The target is a sigma-70 family RNA polymerase sigma factor from Saprospiraceae bacterium, possibly a single domain of it.

Target sequence: MQALSQMNDQELIGHVQQHQDAAGFSELYQRYAHLMLGWSLRYLKDQHASEDAVMEIMEQLMQNIHKYKINDFKNWLFLVTRNHCFAKLKGKTEVMMDDLSQLNQEDFVEKTSEAHLHIEKKENELHEAIERLKDTQRTCIVLFYFKKKSYKEIAMSTGIDEKKVKSHIQNGKRNLRTSLQHIQLED

Starting minibinder: SLRRHAYRLIRFFYRRAKREKLSEEEREKEAEALVEFFERMARLRIEKGKESPKFLNFLFVVVR

Structure prediction before any mutation:
């Protein structure tokens, strides 16, 4: 089987349209992220807004790419990017006008602060749960998720058998989920 | 914000994993690809210190 990185664009688009897998979208992003960013900057003229636009366009592709027959992906993506940026500019203007006429600035600040505090609480609970893991599980979890080491790299650096490294990670993850069972991804 | 985008990506691939009835091994492989995908998208912001590494690590542990 051909690796995704070795597929031409037509092959990759077909793969993404059929499978809609994270690896396919990741490869597509790697090929076109700088183009989407450059195109977005020409319209939005704001780095932060352009970075958001690229992420939003990828989200749109994830939802919709399978619905289109695409003969020239680069040109098609340019049009998608341009149209997204036009919509963002129109929405940015409307949101700013609405903010001036209807927004209570204290409500906006409070809403943002509450979301930030909630996320910080979950982050702290995760770190505390990691500290409660047994030494071997904690070591493997930290190396795998936080230091981004492979099972093989962890086995080599710790002297733990690779099969046991996988087991420690799986068991550690299960223990973390139990400790953090109030943290769930909802529809 | 980067956190909002991360939640949306996780939700999409979680739903896909359920719809496709992926095995445990297939789900782990998908989670690894998702982490790499999101890291690629977030690279510029993380390198400029716009988002906390602790939050991203939390999401990746929960997802994987």
């Amino acid at each position: 089987m051909q690796a995704l990185s070795q597929m031409n664009d037509q092959e990759l688009i077909g793969h993404v349209q059929q499978h809609q897998d994270a690896a396919g979208f990741s490869e597509l992003y790697q090929r076109y992220a700088h183009l989407m960013l450059g195109w977005s900057l020409r319209y939005l003229k704001d780095q932060h807004a352009s970075e958001d636009a690229v992420m939003e366009i990828m989200e749109q592709l994830m939802q919709n790419i399978h619905k289109y027959k695409i003969n020239d992906f680069k040109n098609w993506l340019f049009l998608v990017t341009r149209n997204h940026c036009f919509a963002k500019l129109k929405g940015k203007t409307e949101v700013m006008m609405d903010d001036l006429s209807q927004l209570n600035q204290e409500d906006f600040v409070e809403k943002t602060s509450e979301a930030h505090l909630h996320i910080e609480k979950k982050e702290n609970e995760l770190h505390e749960a990691i500290e409660r893991l047994k030494d071997t599980q904690r070591t493997c979890i930290v190396l795998f998720y936080f230091k981004k080491k492979s099972y093989k790299e962890i086995a080599m650096s710790t002297g733990i058998d690779e099969k046991k490294v996988k087991s420690h990670i799986q068991n550690g993850k299960r223990n973390l989920r139990t400790s953090l069972q109030h943290i769930q991804l909802e529809d | 914000s980067l956190r909002r985008h991360a939640y949306r990506l996780i939700r999409f691939f979680y739903r896909r994993a359920k719809r496709e009835k992926l095995s445990e091994e297939e789900r782990e492989k998908e989670a690894e690809a998702l982490v790499e995908f999101f890291e690629r998208m977030a690279r510029l912001r993380i390198e400029k210190g716009k988002e906390s590494p602790k939050f991203l690590n939390f999401l990746f542990v929960v997802v994987r």

All structures and binding effects described here are computed estimates that only experiments could confirm.

For the binder swaps Met41Phe and Arg45His, the prediction is weaker binding. Both positions lie in helix 2, where Met41 rests against target Tyr29, Met55 and Met58, and Arg45 forms salt bridges with target Glu51 and Asp52. The variant has no reliable placement on the target. A rigid ring may fit poorly at 41, and histidine is shorter and mostly uncharged, but the two effects cannot be separated. The starting design remains the current lead.

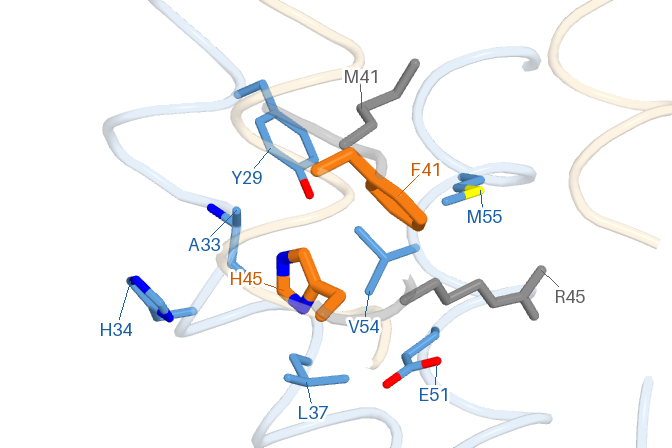
Met41Phe and Arg45His overlaid on the earlier pose near target Tyr29, Glu51 and Met55, with old side chains gray, new ones orange and target residues blue. Dashes in these pictures mark polar contacts in a single prediction; the text goes by what most predictions agree on, which may be fewer bonds.

The Tyr7His design is predicted to be an equivalent binder. Tyr7, in helix 1, only grazes target Ile119 and Leu185, and histidine makes no lasting contact. The pose shifts, but there seems to be little to lose here, and the swap is not kept.

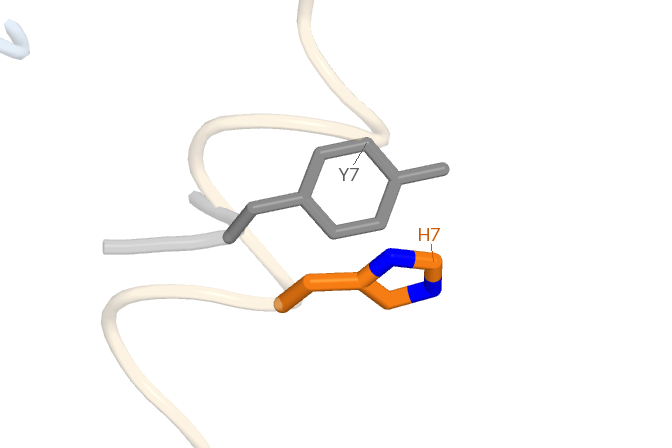
Tyr7His, with the old binder overlaid on the new pose and no target residue close enough to draw.

Under Arg8Leu and Glu30Gln, predicted affinity drops sharply. Binder Arg8, in helix 1, pairs with target Glu59, while binder Glu30, in helix 2, hydrogen-bonds to the backbone of target Ala22. Leucine cannot form a salt bridge, and neutral glutamine may be a weaker hydrogen-bond acceptor. Either could explain why no dependable pose emerges, and both are dropped.

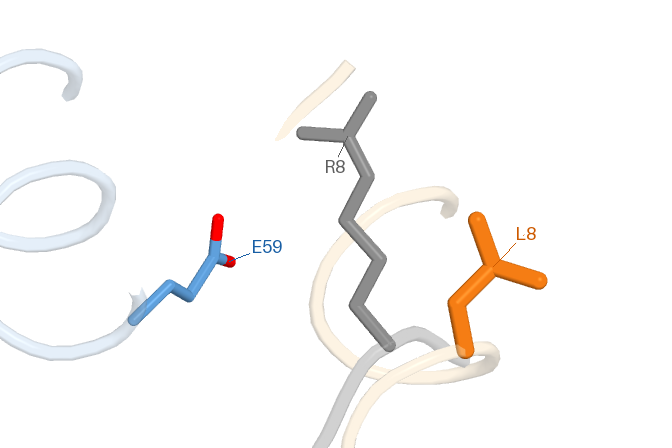
Arg8Leu overlaid on the earlier pose, with target Glu59.

With Arg16Asn and Lys54His in place, predicted binding falls. Arg16, in helix 1, hydrogen-bonds to the backbone of target His19 and Gln20, which the shorter asparagine hardly reaches. In helix 3, position 54 trades contact with target His127 for Phe146. The lost hydrogen bonds are a plausible cause, though untested alone, and the current lead stands.

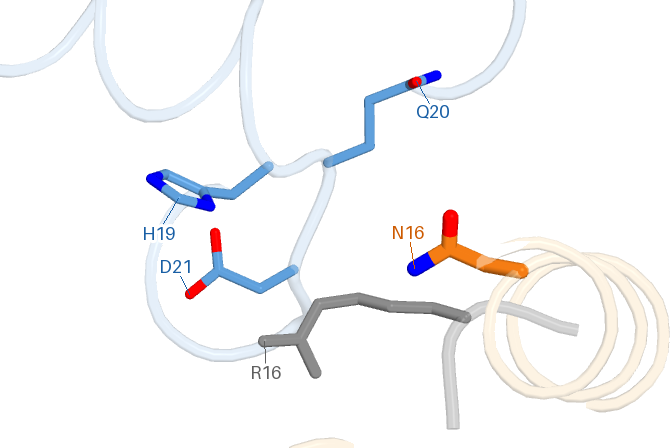
Arg16Asn, with target His19, Gln20 and Asp21.

After Phe13Tyr and Glu32Pro, the modelled interface is plausibly less stable. Phe13, in helix 1, sits among target Asp21, Ala22, Phe25 and Met62. Tyrosine adds a hydrogen bond to the Ala22 backbone but loses Phe25. Position 32 has no steady target contact either way, although proline could distort helix 2. Neither swap is retained.

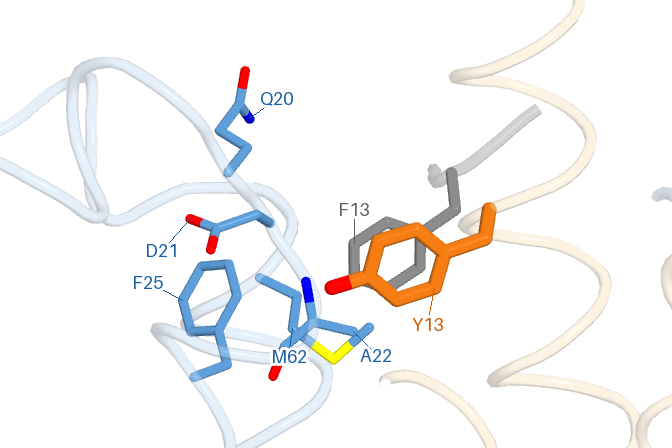
Phe13Tyr, with target Asp21, Ala22, Phe25 and Met62.

For Arg15His, the prediction is essentially unchanged binding. The swap removes a salt bridge from helix 1 to target Asp187, and the pose shifts. That residue ends the target chain shown and may be too mobile to make a useful anchor. The current lead keeps Arg15.

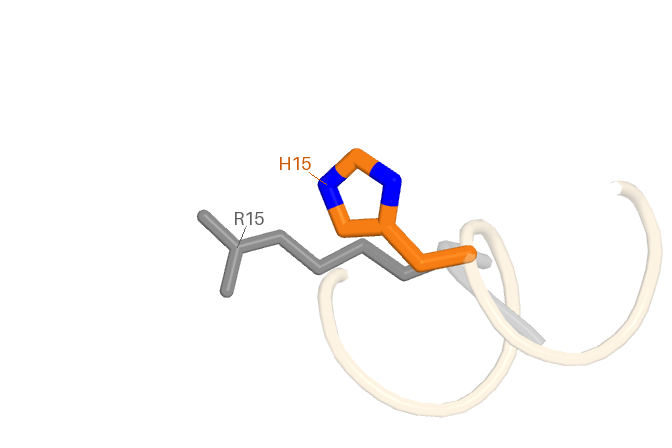
Arg15His, with the old binder overlaid on the new pose and no target residue close enough to draw.

The Met41Asn design is predicted to be a severely impaired binder and is discarded. Without methionine against target Tyr29, Met55 and Met58, the binder finds no well-defined position. A short, polar amide probably cannot cover this hydrophobic patch.

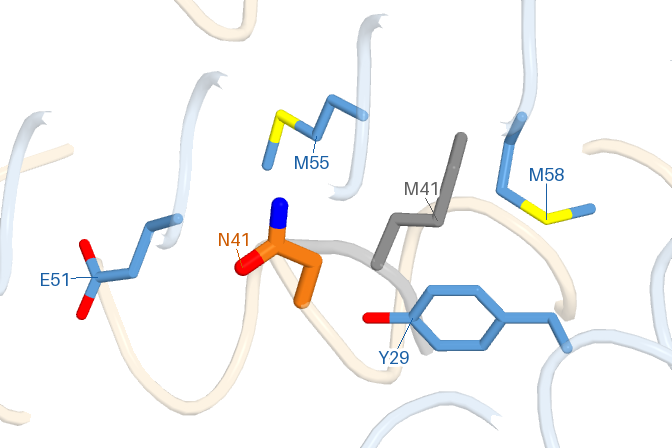
Met41Asn overlaid on the earlier pose, with target Tyr29, Met55 and Met58.

Under Phe12Tyr and Leu44Ile, predicted affinity hardly moves. In helix 1, Tyr12 preserves the ring's contacts with target Met62 and Gln63 and adds hydrogen bonds to target Gln20 and the Met62 backbone. In helix 2, Ile44 loses the contact leucine makes with target Glu51. The effects may cancel or both be small, and the current lead is unchanged.

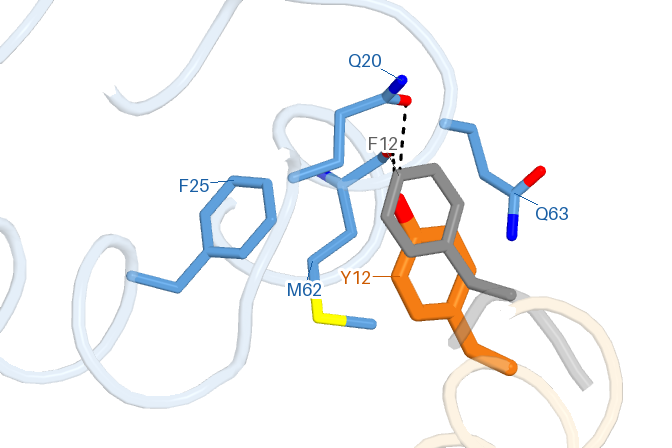
Phe12Tyr, with target Gln20, Met62 and Gln63.

With Phe55Arg in place, predicted binding rises. Binder Phe55, in helix 3, lies against target Ile119 and Glu123. Arginine gives up Ile119 but forms a salt bridge with Glu123, suggesting that a positive charge suits this acidic neighbor better than a ring. The pose also shifts, with binder Arg40 gaining a salt bridge to target Glu27 and binder Arg3 losing its own to Glu123. This design becomes the current lead.

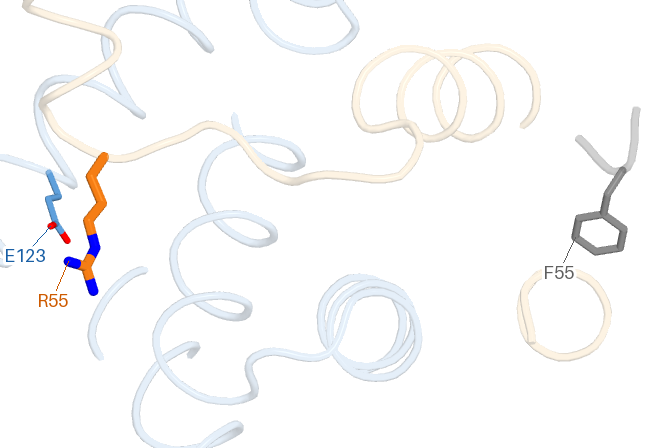
Phe55Arg beside target Glu123, with the old binder overlaid on the new pose.

After Arg16Phe and Glu30Asp, the modelled interface is plausibly far less stable, and the binder's placement becomes uncertain. Phenylalanine cannot reproduce the hydrogen bonds from Arg16 to the backbone of target His19 and Gln20, and aspartate may be too short to reach target Ala22. Both swaps disturb the same target region, so neither can be singled out, and both are dropped.

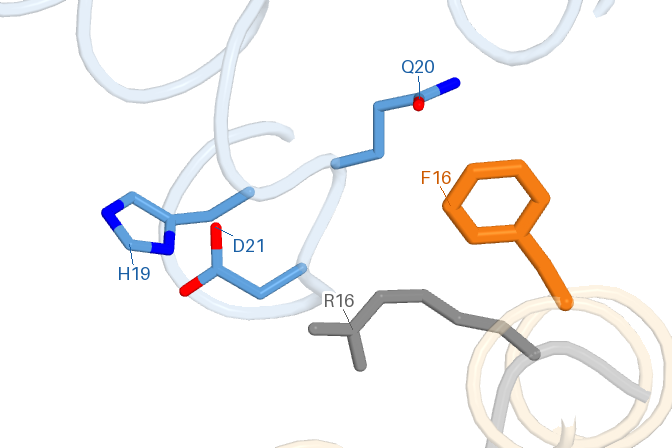
Arg16Phe overlaid on the earlier pose, with target His19, Gln20 and Asp21.

For Met41His, the prediction is weaker binding. Histidine still touches target Tyr29 and Met55 and even adds a hydrogen bond to Tyr29, but the pose shifts and binder Leu9 loses target Met55. The new bond apparently does not make up for losing a flexible, nonpolar chain, so Met41 stays.

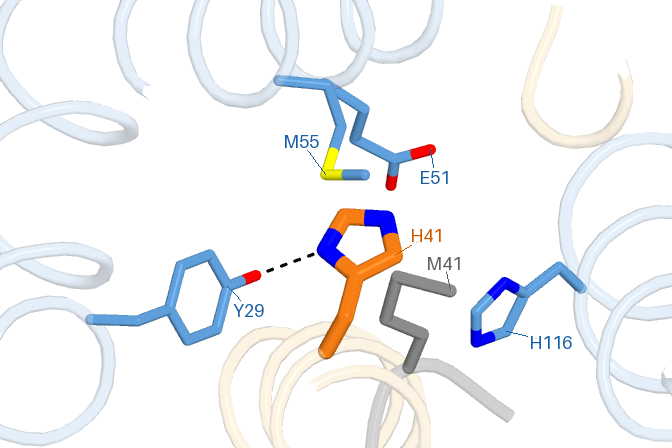
Met41His near target Tyr29 and Met55, with the old binder overlaid on the new pose.

The Val61Ile design is predicted to bind about as well as the current lead. Val61, in helix 3, has no persistent target contact in that lead, and the larger isoleucine just brushes target Tyr145 in a shifted pose. The extra carbon seems to add little, and the swap is set aside.

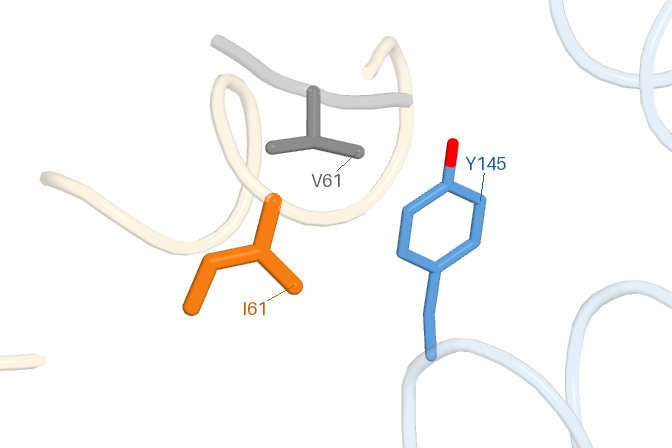
Val61Ile, with target Tyr145.

Under Val63Ser, predicted affinity stays about level. Val63, in the binder's terminal loop, only skims target Arg177 and Leu180, and serine holds no contact as the pose shifts. The position appears peripheral in this design, and valine is retained.

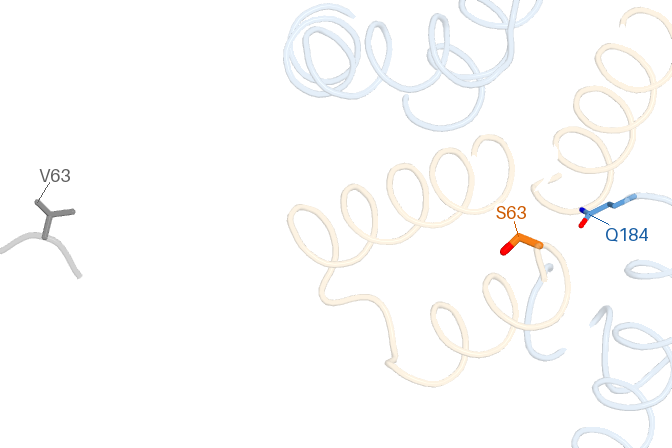
Val63Ser near target Gln184, with the old binder overlaid on the new pose.

With Phe58Leu and Val61Ile in place, predicted binding rises. Leu58 keeps the contacts phenylalanine makes with target Leu126, Tyr145 and Phe146. Ile61 now settles against Tyr145, and its backbone hydrogen-bonds to target Arg177. The pose shifts, restoring the salt bridge from binder Arg3 to target Glu123. Since Val61Ile alone changes little, the gain probably needs Leu58, whose smaller side chain may let helix 3 seat better. Both swaps enter the current lead.

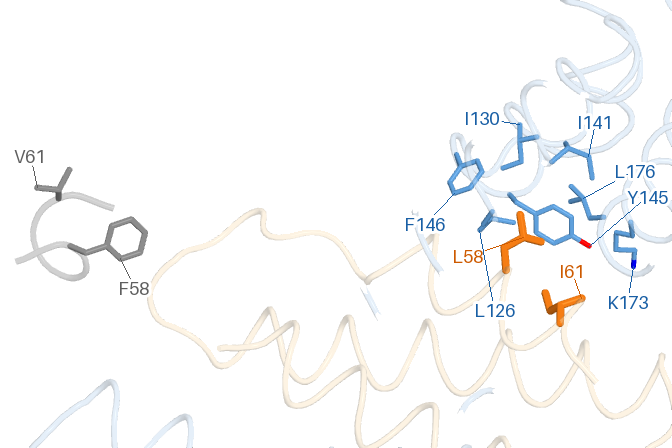
Phe58Leu and Val61Ile near target Leu126, Tyr145 and Phe146, with the old binder overlaid on the new pose.

After Met41His is applied to this lead, the modelled interface is plausibly much less stable. Histidine again hydrogen-bonds to target Tyr29 and touches target Met55, but the pose moves and binder Arg3, Tyr7 and Leu9 lose contacts with target Glu123, Ile119 and Glu59, respectively. A poor fit at 41 may thus unsettle helix 1. Methionine is kept.

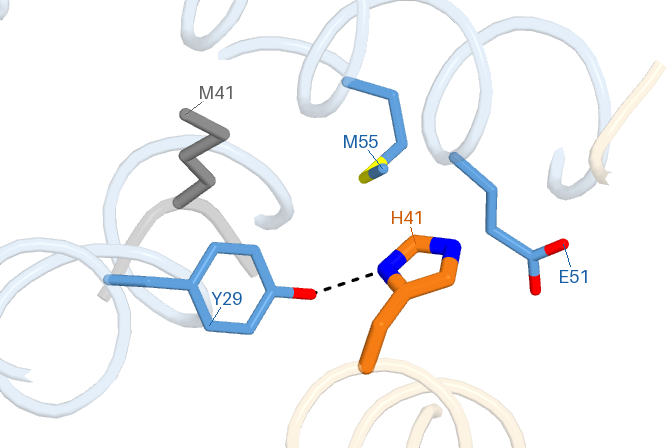
Met41His near target Tyr29, Glu51 and Met55, with the old binder overlaid on the new pose.

For Ile46Gly, the prediction is stronger binding. Ile46, in the loop after helix 2, touches target Gln47 and Glu51 and makes a backbone hydrogen bond to Glu51. Glycine keeps none of this, so the local contacts do not explain the gain. A more flexible loop may help helix 2 settle, as binder Leu44 now reaches target Tyr29 and binder Glu30 reaches target Asp21. This design becomes the current lead.

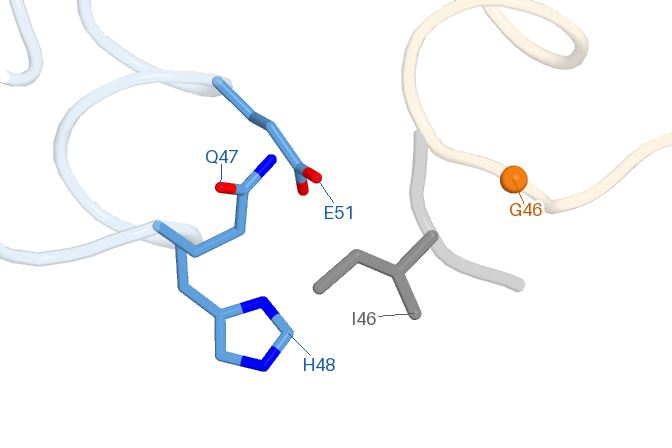
Ile46Gly, with target Gln47, His48 and Glu51.

The design with Arg16Tyr and Arg64Gln is predicted to be a much poorer binder. Tyr16 touches target Gln20 but loses Asp21 and the backbone hydrogen bonds to His19 and Gln20. At the binder's C-terminus, Gln64 removes a positive charge near target Arg177, which should ease repulsion, but also loses most of that contact. Position 16 is the likelier cause, though it is not isolated, and neither swap is kept.

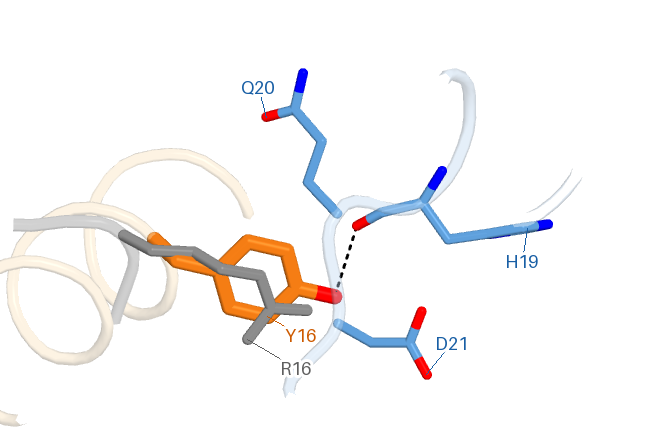
Arg16Tyr, with target His19, Gln20 and Asp21.

Under Tyr14Leu and Lys18Asn, predicted affinity is about the same. In helix 1, Tyr14 lies along target Gln184, Leu185 and Glu186, whereas leucine only grazes target Ile119 and Leu185. Asn18 loses lysine's faint contact with the same tail. These contacts may be dispensable, or offset by new ones such as binder Tyr7 with target His116. The current lead stands.

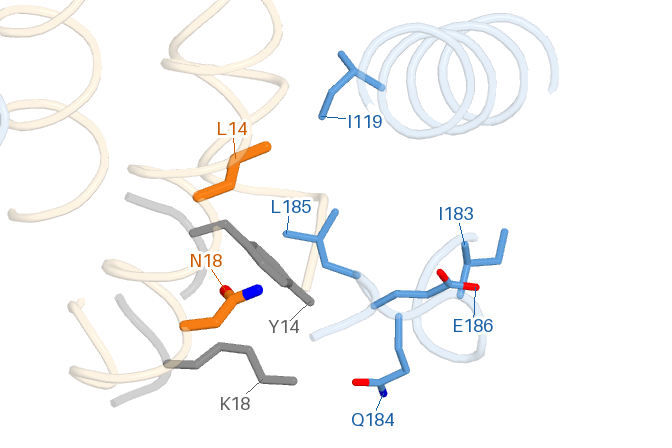
Tyr14Leu and Lys18Asn, with target Ile119, Gln184, Leu185 and Glu186.

The best design overall carries Ile46Gly, Phe55Arg, Phe58Leu and Val61Ile. It has a confidently modelled interface and is predicted to bind far better than the starting design.

Final sequence: SLRRHAYRLIRFFYRRAKREKLSEEEREKEAEALVEFFERMARLRGEKGKESPKRLNLLFIVVR

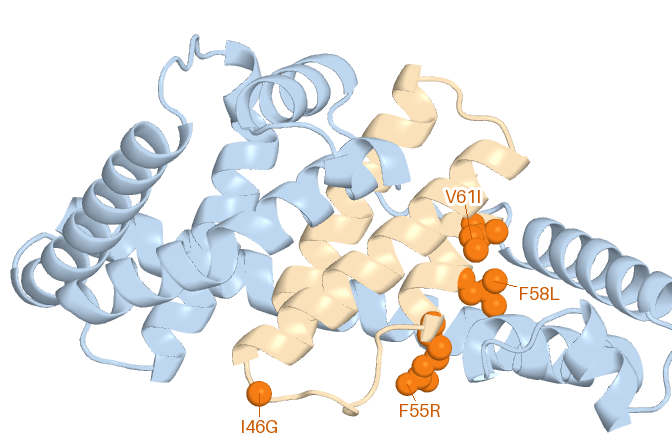
The final complex, with the target pale blue, the binder pale orange and side chains that differ from the start as orange spheres.

The predictions favor a flexible, nonpolar methionine at binder position 41, against target Tyr29 and Met55. Asparagine and histidine there are disfavored even as single swaps. Binder Phe12, Phe13 and Phe37 provide aromatic cover for the neighboring surface around target Phe25 and Met62. Binder Arg16 and Glu30 hydrogen-bond to the target backbone between His19 and Ala22, while binder Arg8 and Arg45 pair with target Glu59 and Asp52. Every design replacing one of these charged residues fares worse, although always alongside another swap.

In helix 3, the models favor arginine at 55 beside target Glu123, though its salt bridge is not retained in the final pose, and leucine at 58 together with isoleucine at 61 against the target patch of Leu126, Tyr145 and Phe146. They also favor glycine at loop position 46. Binder positions 7, 14, 15, 18 and 63 appear tolerant of the swaps tried. The predictions argue against trading hydrophobic fit for an extra hydrogen bond, shortening or neutralizing the charged anchors, and probably placing proline within helix 2.